Mutating a minibinder against a Chloroflexota response regulatory domain

The target is a response regulatory domain-containing protein from Chloroflexota.

Target sequence: MTEKPIALIIEDDSDQAEIFTQALRQAGYETHTSYDGKDGLKCIRELRPHIVILDLHLPFLQGDEILKIVRQDPEIKDTKIILATANPQWAEPLREESDLVLIKPVAFGQLQILATRLLSDKSLR

Starting binder: RRYRLIAFSSNGKELLDKFLSYYGIDISDFEFDEETRIFTYEDDDIKIVYDKDDNWLWIYFRL

Computed backbone of the complex, before any changes:
Amino acid sequence: MTEKPIALIIEDDSDQAEIFTQALRQAGYETHTSYDGKDGLKCIRELRPHIVILDLHLPFLQGDEILKIVRQDPEIKDTKIILATANPQWAEPLREESDLVLIKPVAFGQLQILATRLLSDKSLR
Amino acid sequence: RRYRLIAFSSNGKELLDKFLSYYGIDISDFEFDEETRIFTYEDDDIKIVYDKDDNWLWIYFRL
């Protein structure tokens, strides 16, 4: 059984979460989805995903708060985090804490290309 | 040709290394502008702009 790298999608909009899910699956990831920030943070700790797609605007615990918590926790501080936002100005103060900022809307084909070309982790094969 | 900015990163070297490895190319395949010190790669789908001095990467998709 070949182990796939894990991608966690933290996104409260189910249609958007499905788009991320399908693109990451086609890039070779095993995907998991959280629809709010508190569950998302729990999943980061429990699953130790290889990458996280983190929407900045989430119910209960916002994406910027999650990012801060992750970077301050020595067990998970190196988690690869991709921020997603419709307003890139909200991501600007966080840019050095994240690995990539995606500007929504991102079409499925564009996200698939990004995931395949730039986000695959050959060291996990 | 027209492009739209889709993504950016301040950790540009890490992303660039993954891109180069995926395609089996190196930075010499990029166009380099000596005045700005910016490397540019483009193909039919994607344009990548890399600023080595500040470690910024911008990703554009062709319209």
């Amino acid at each position: 059984m070949t182990e796939k790298p894990i991608a966690l999608i933290i996104e409260d909009d189910s249609d958007q979460a499905e788009i991320f899910t399908q693109a990451l699956r086609q890039a070779g990831y095993e995907t998991h989805t959280s629809y709010d920030g508190k569950d998302g943070l729990k999943c980061i700790r429990e699953l130790r995903p290889h990458i996280v797609i983190l929407d900045l605007h989430l119910p209960f615990l916002q994406g910027d708060e999650i990012l801060k918590i992750v970077r301050q926790d020595p067990e998970i501080k190196d988690t690869k985090i991709i921020l997603a936002t419709a307003n890139p100005q909200w991501a600007e103060p966080l840019r050095e804490e994240s690995d990539l900022v995606l500007i929504k809307p991102v079409a499925f084909g564009q996200l698939q290309i990004l995931a395949t070309r730039l986000l695959s982790d050959k060291s996990l094969r | 040709r027209r492009y739209r900015l889709i993504a950016f990163s301040s950790n540009g070297k890490e992303l660039l290394d993954k891109f180069l490895s995926y395609y089996g190319i190196d930075i010499s395949d990029f166009e380099f502008d000596e005045e700005t010190r910016i490397f540019t790669y483009e193909d039919d789908d994607i344009k990548i702009v890399y600023d080595k001095d500040d470690n910024w990467l911008w990703i554009y998709f062709r319209l």

Every structure and binding outcome here comes from computation, not experiment.

What do Ser21Glu, Tyr22Asn and Phe61Met do to the starting binder? The mutant is a better predicted binder and becomes the current lead. In the binder's first helix, Glu21 reaches target Lys122, while Asn22 gives up tyrosine's packing on target Thr116 and hydrogen-bonds to the backbone of target Arg117. Met61, on the last strand, covers target Gln110, Ile113 and Leu114 as phenylalanine did. The mutations arrive together, so the credit cannot yet be divided.

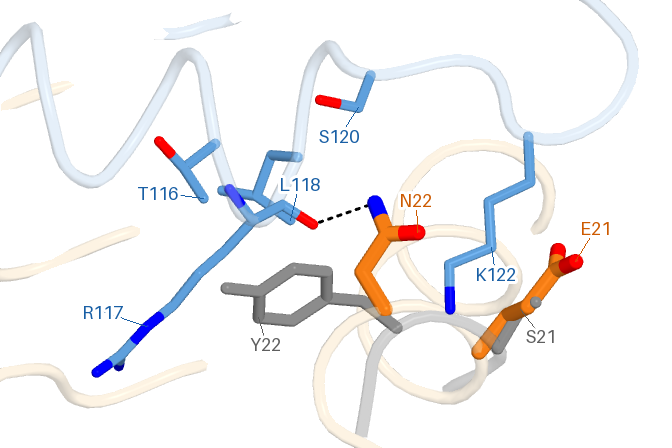
Tyr22Asn and Ser21Glu near target Thr116, Arg117 and Lys122, with old side chains gray, new ones orange and target residues blue. In every panel, a dashed line is a polar contact in that particular model; the text counts only contacts that most of the models share.

Does Glu14Lys, in the same helix, make a difference? Predicted binding is essentially unchanged, and the lead stays. Glu14 sits near the like-charged target Asp99, but lysine hardly reaches that residue, so reversing the charge creates no firm pairing.

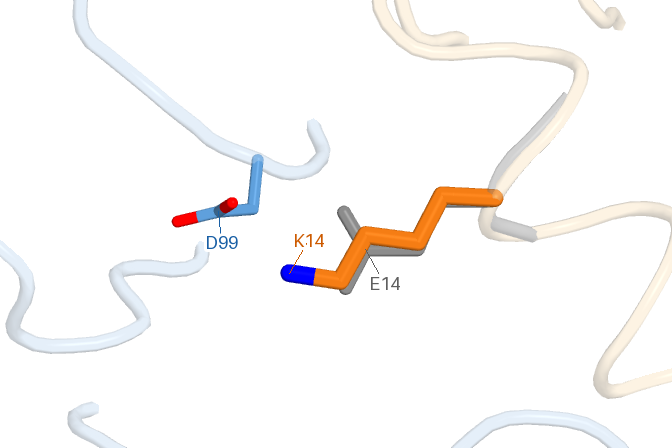
Glu14Lys with target Asp99.

How about Ile46Met with Trp56Phe? Together they are predicted to stabilize the complex greatly, giving a new lead. On the binder's fourth strand, Ile46 only grazes the target, whereas the longer, unbranched methionine lies against target Arg117. Phe56, on the last strand, keeps tryptophan's contact with target Arg95. Methionine's reach may help, but neither mutation is tested alone.

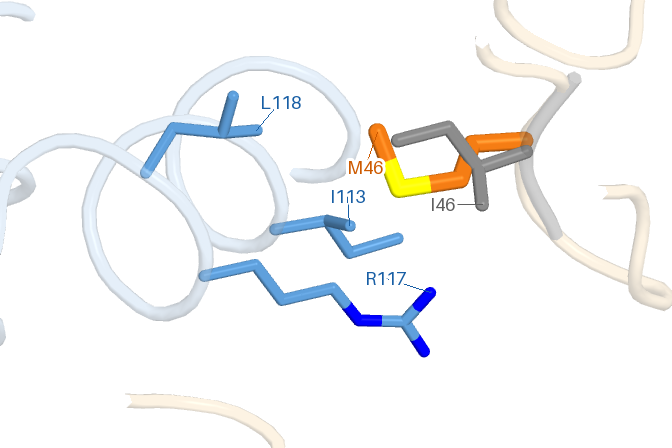
Ile46Met with target Ile113, Arg117 and Leu118.

What happens with Leu5Trp and Ala7Phe in the binder's first strand? This mutant is a far poorer predicted binder, with no reliable bound arrangement, and is dropped. In the lead, Leu5 rests on target Ile103 and Ala7 on target Leu100 and Leu102. This strand pairs with a target strand through its backbone, and large rings may not fit along the seam.

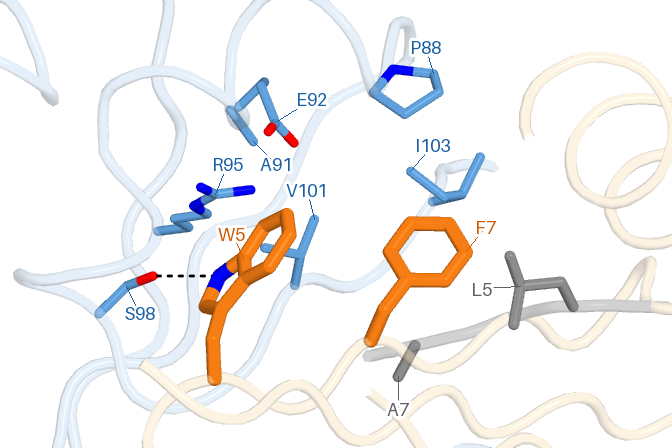
Ala7Phe and Leu5Trp with target residues including Pro88, Val101 and Ile103.

And Asn11Lys with Glu31Val? The pair is predicted to stabilize the complex and is carried forward. Loop residue Asn11 only brushes target Asp99, but lysine forms a salt bridge with it, despite lying near the positive target Arg71. Position 31, on the second strand, makes no lasting target contact either way. The bridge is a plausible explanation, though an indirect effect of valine remains possible.

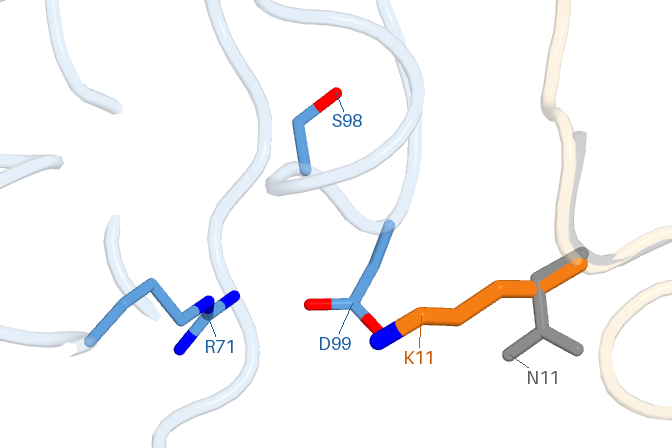
Asn11Lys with target Arg71, Ser98 and Asp99.

What if Met61Phe restores the original ring? The result is a poorer predicted binder, so methionine stays. Phenylalanine still touches target Gln110 and Ile113 but here loses Leu114, and binder Lys18, Asn22 and Arg62 also shed contacts. Flexible methionine probably fits this helical surface more comfortably.

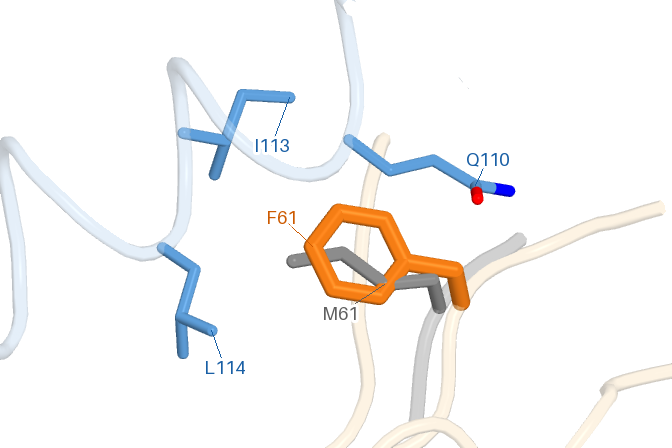
Met61Phe with target Gln110, Ile113 and Leu114.

How does Asn22Gln fare? It is predicted to destabilize the complex and is set aside. Glutamine offers the same amide on a longer arm, which bonds to target Ser120 and Lys122 but leaves Arg117. The shorter asparagine seems to put its amide in a more useful place.

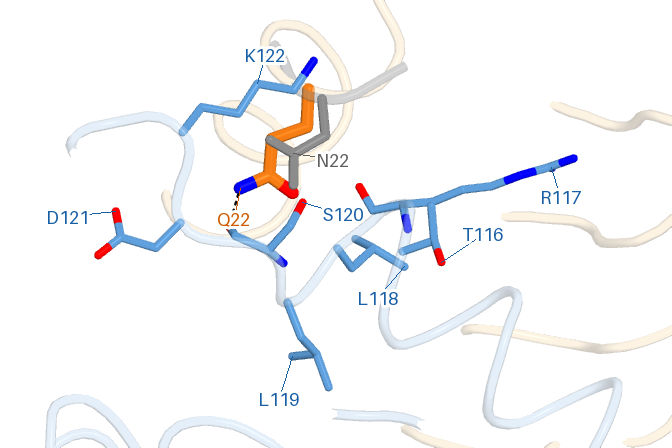
Asn22Gln with target Arg117, Ser120 and Lys122.

What comes of Ala7Tyr with Met61His? A much poorer predicted binder, for which no convincing complex emerges, so the lead is unchanged. Tyrosine may crowd target Leu100 and Leu102, while histidine brings a polar ring to a position facing target Ile113 and Leu114. Either could be responsible, although both mutants with a ring at binder position 7 fare badly.

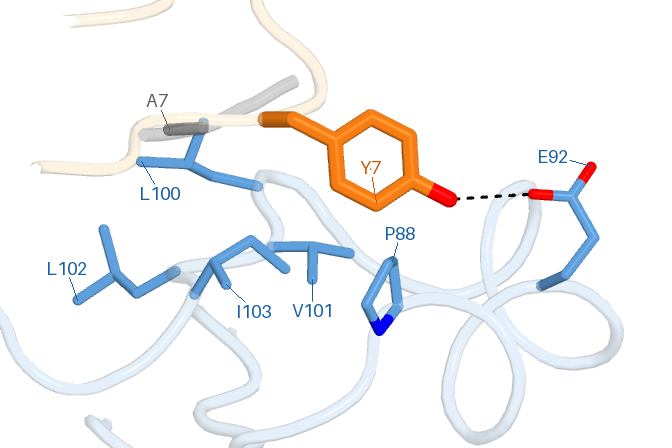
Ala7Tyr with target Leu100, Val101, Leu102 and Ile103.

What about Phe8Trp and Ser9Arg, further along the first strand? They are predicted to destabilize the complex severely and are discarded. Trp8 keeps the backbone bond to target Val101 but trades target Pro88 and Ile103 for Ala91, Glu92 and Arg95. Arg9 gains a salt bridge to target Asp99 as binder Lys11 loses its own. The lost hydrophobic packing may matter, while the bridge merely changes hands.

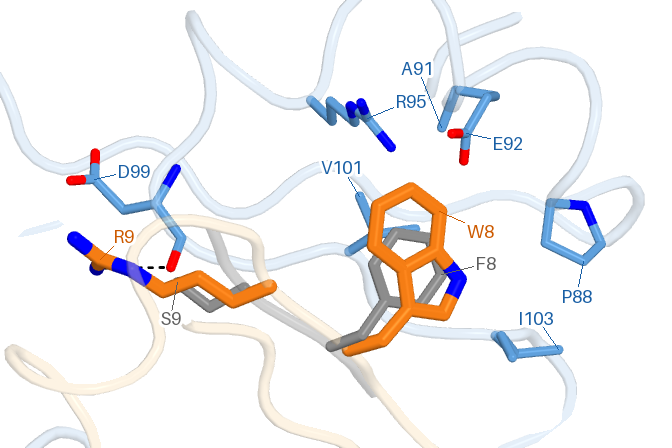
Phe8Trp and Ser9Arg with target residues including Pro88, Arg95, Asp99 and Ile103.

Where do Ile6Asp and Phe19Leu take the design? This mutant is a far poorer predicted binder, cannot be placed on the target with confidence, and goes no further. Ile6 pairs through its backbone with target Ile103, and aspartate, a weak strand former, would put a charge in greasy surroundings. Leucine also shrinks the helix side chain that covers target Arg117 and Leu118. The blame cannot be separated.

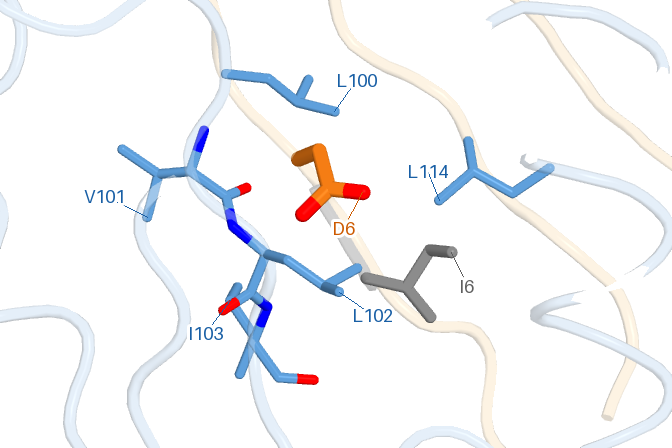
Ile6Asp, laid onto the earlier design's pose, with target Leu100 to Ile103 and Leu114.

What does Tyr23Ala do in the binder's first helix? It yields a better predicted binder, which takes over as lead. Tyrosine's hydrogen bond and packing with target Arg117 disappear, while binder Ile6 regains a contact with target Leu114. Removing the ring may let the surfaces settle together, suggesting that a hydrogen bond does not always pay for the bulk that carries it.

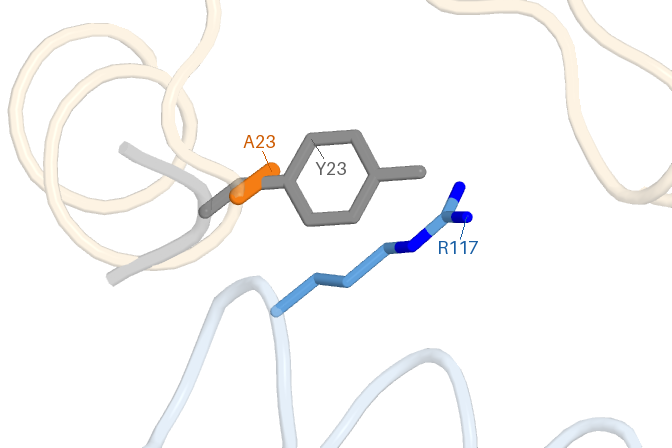
Tyr23Ala with target Arg117.

Does Phe8Tyr change things? It leaves predicted binding about level, and phenylalanine is retained. Tyrosine preserves the contacts with target Val101 and Ile103 and adds a hydrogen bond to target Glu92, but no longer packs on target Pro88. Gain and loss may cancel.

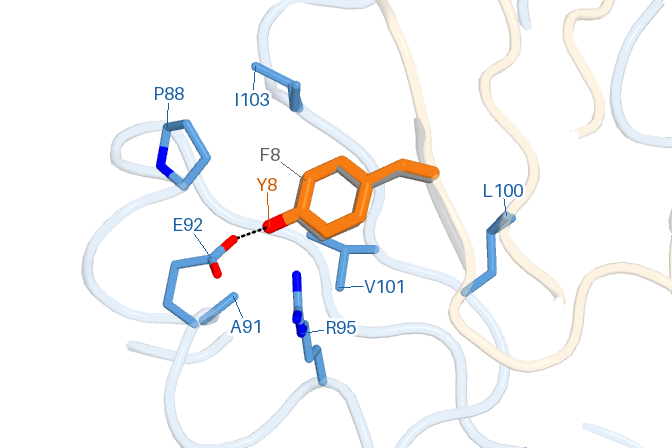
Phe8Tyr with target Pro88, Glu92, Val101 and Ile103.

How do Asn22Tyr and Asp43Tyr perform together? They are predicted to destabilize the complex sharply, and the lead holds. Both rings lie against target Arg117, but Asn22's bond to its backbone and the salt bridge from loop residue Asp43 are gone. Packing appears to be a poor substitute for these polar partners.

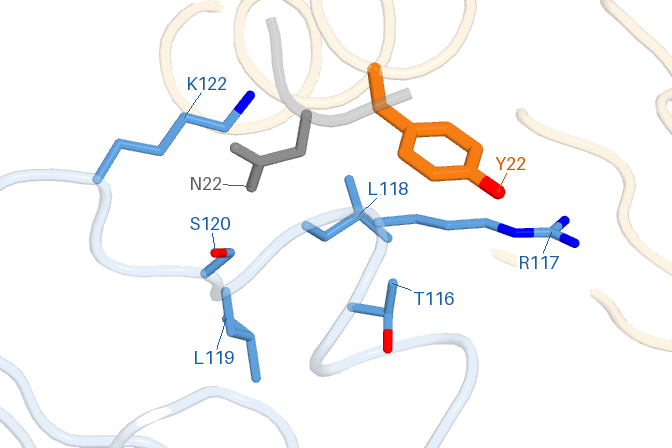
Asn22Tyr with target residues including Thr116, Arg117 and Ser120.

What is the effect of Asp43Asn with Phe56Tyr? The mutant is a poorer predicted binder and is not kept. Neutral Asn43 loses the bridge to target Arg117, and binder Asp45 and Met46 let go of that arginine too. Tyr56 sits on target Arg95 much as phenylalanine does, so the missing charge is the likelier cause, though it is not isolated.

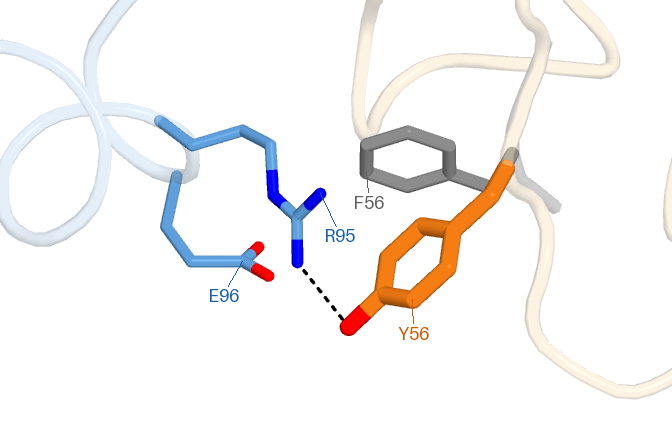
Phe56Tyr with target Arg95 and Glu96.

And Phe8Glu, Asn22Glu and Asp26Tyr combined? The trio is predicted to destabilize the complex, so it is passed over. Glu8 forms a salt bridge with target Arg95 but abandons the packing on target Pro88, Val101 and Ile103. Glu22 leaves target Arg117 for Lys122, and loop position 26 stays clear of the target. The new charge pair apparently cannot offset the losses.

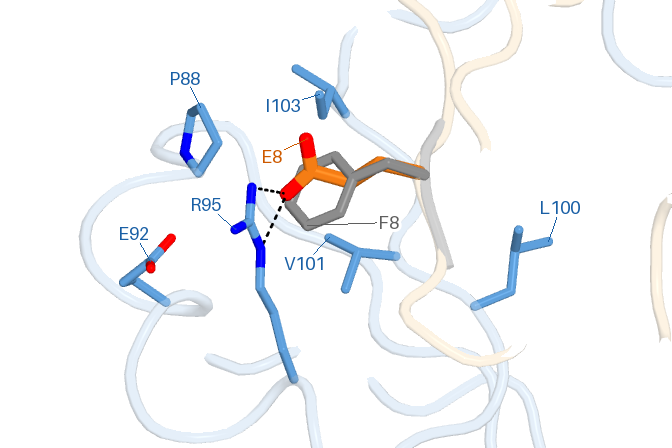
Phe8Glu with target Pro88, Arg95, Val101 and Ile103.

What follows from Lys11Glu and Phe56Val? A poorer predicted binder, which leaves the lead in place. In this lead, Lys11 hydrogen-bonds to the backbone of target Ser98. Glutamate cannot donate that bond and brings negative charge toward target Asp99, while the small valine scarcely reaches target Arg95. Either change could account for the decline.

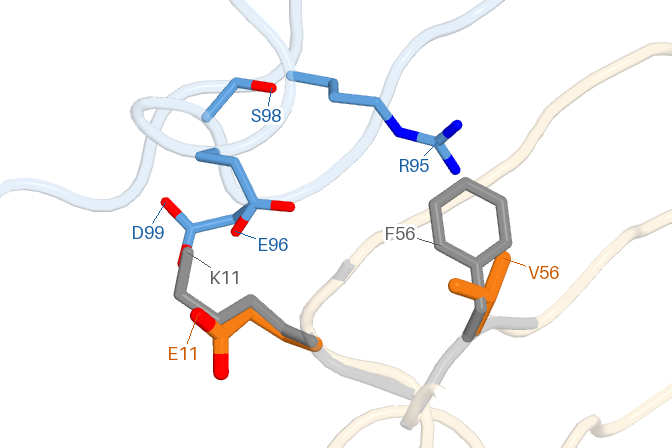
Lys11Glu and Phe56Val with target Arg95, Ser98 and Asp99.

How does the helix take Glu21Tyr with Asn22His? The pair is predicted to destabilize the complex and is not adopted. Tyr21 loses glutamate's faint touch on target Lys122. His22 still leans on target Arg117 but lacks the bond to its backbone, as does every replacement tried for Asn22.

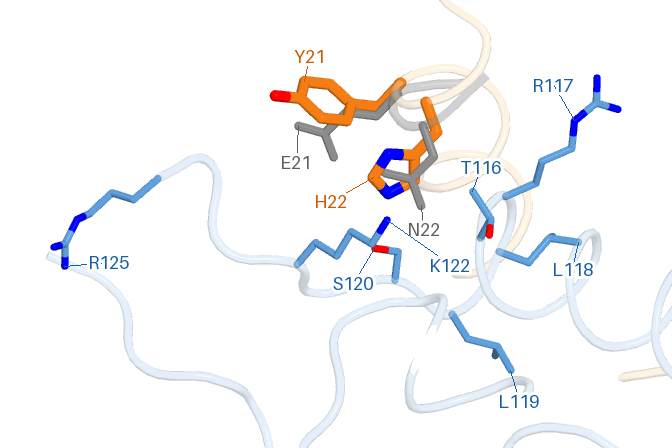
Asn22His and Glu21Tyr with target residues including Arg117, Ser120 and Lys122.

The best design overall is the lead that emerged from Tyr23Ala, a far better predicted binder than the start, with a confidently modelled interface. It carries Asn11Lys, Ser21Glu, Tyr22Asn, Tyr23Ala, Glu31Val, Ile46Met, Trp56Phe and Phe61Met.

Final binder: RRYRLIAFSSKGKELLDKFLENAGIDISDFVFDEETRIFTYEDDDMKIVYDKDDNFLWIYMRL

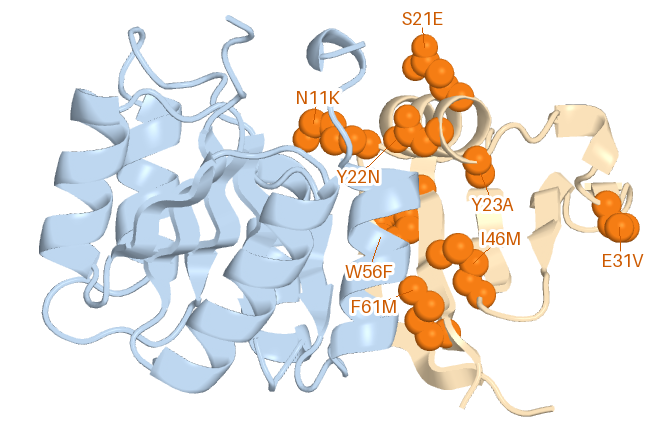
The whole final complex, with the target pale blue, the binder pale orange and side chains that differ from the start as orange spheres.

The predictions favor a binder whose first strand pairs with target Val101 and Ile103, with hydrophobic Leu5 and Ile6, a small Ala7, and phenylalanine or tyrosine at position 8. Next to it, they favor Lys11 near target Ser98 and Asp99, and Phe56 against target Arg95. Target Ile113, Leu114 and Leu118 are covered by hydrophobic binder side chains, including Leu15, Phe19, Ile59 and a flexible Met61. Target Arg117 is best served by the negative charges of binder Asp43 and Asp45, packing from Met46, and a short Asn22 that bonds to its backbone.

The clearest things to avoid, from single mutations, are glutamine at binder position 22, tyrosine at 23 and phenylalanine at 61. The combined mutants also argue, less directly, against extra bulk at positions 5 and 7, tryptophan at 8, acidic residues at 6, 8 and 11, and removing the charge at 43.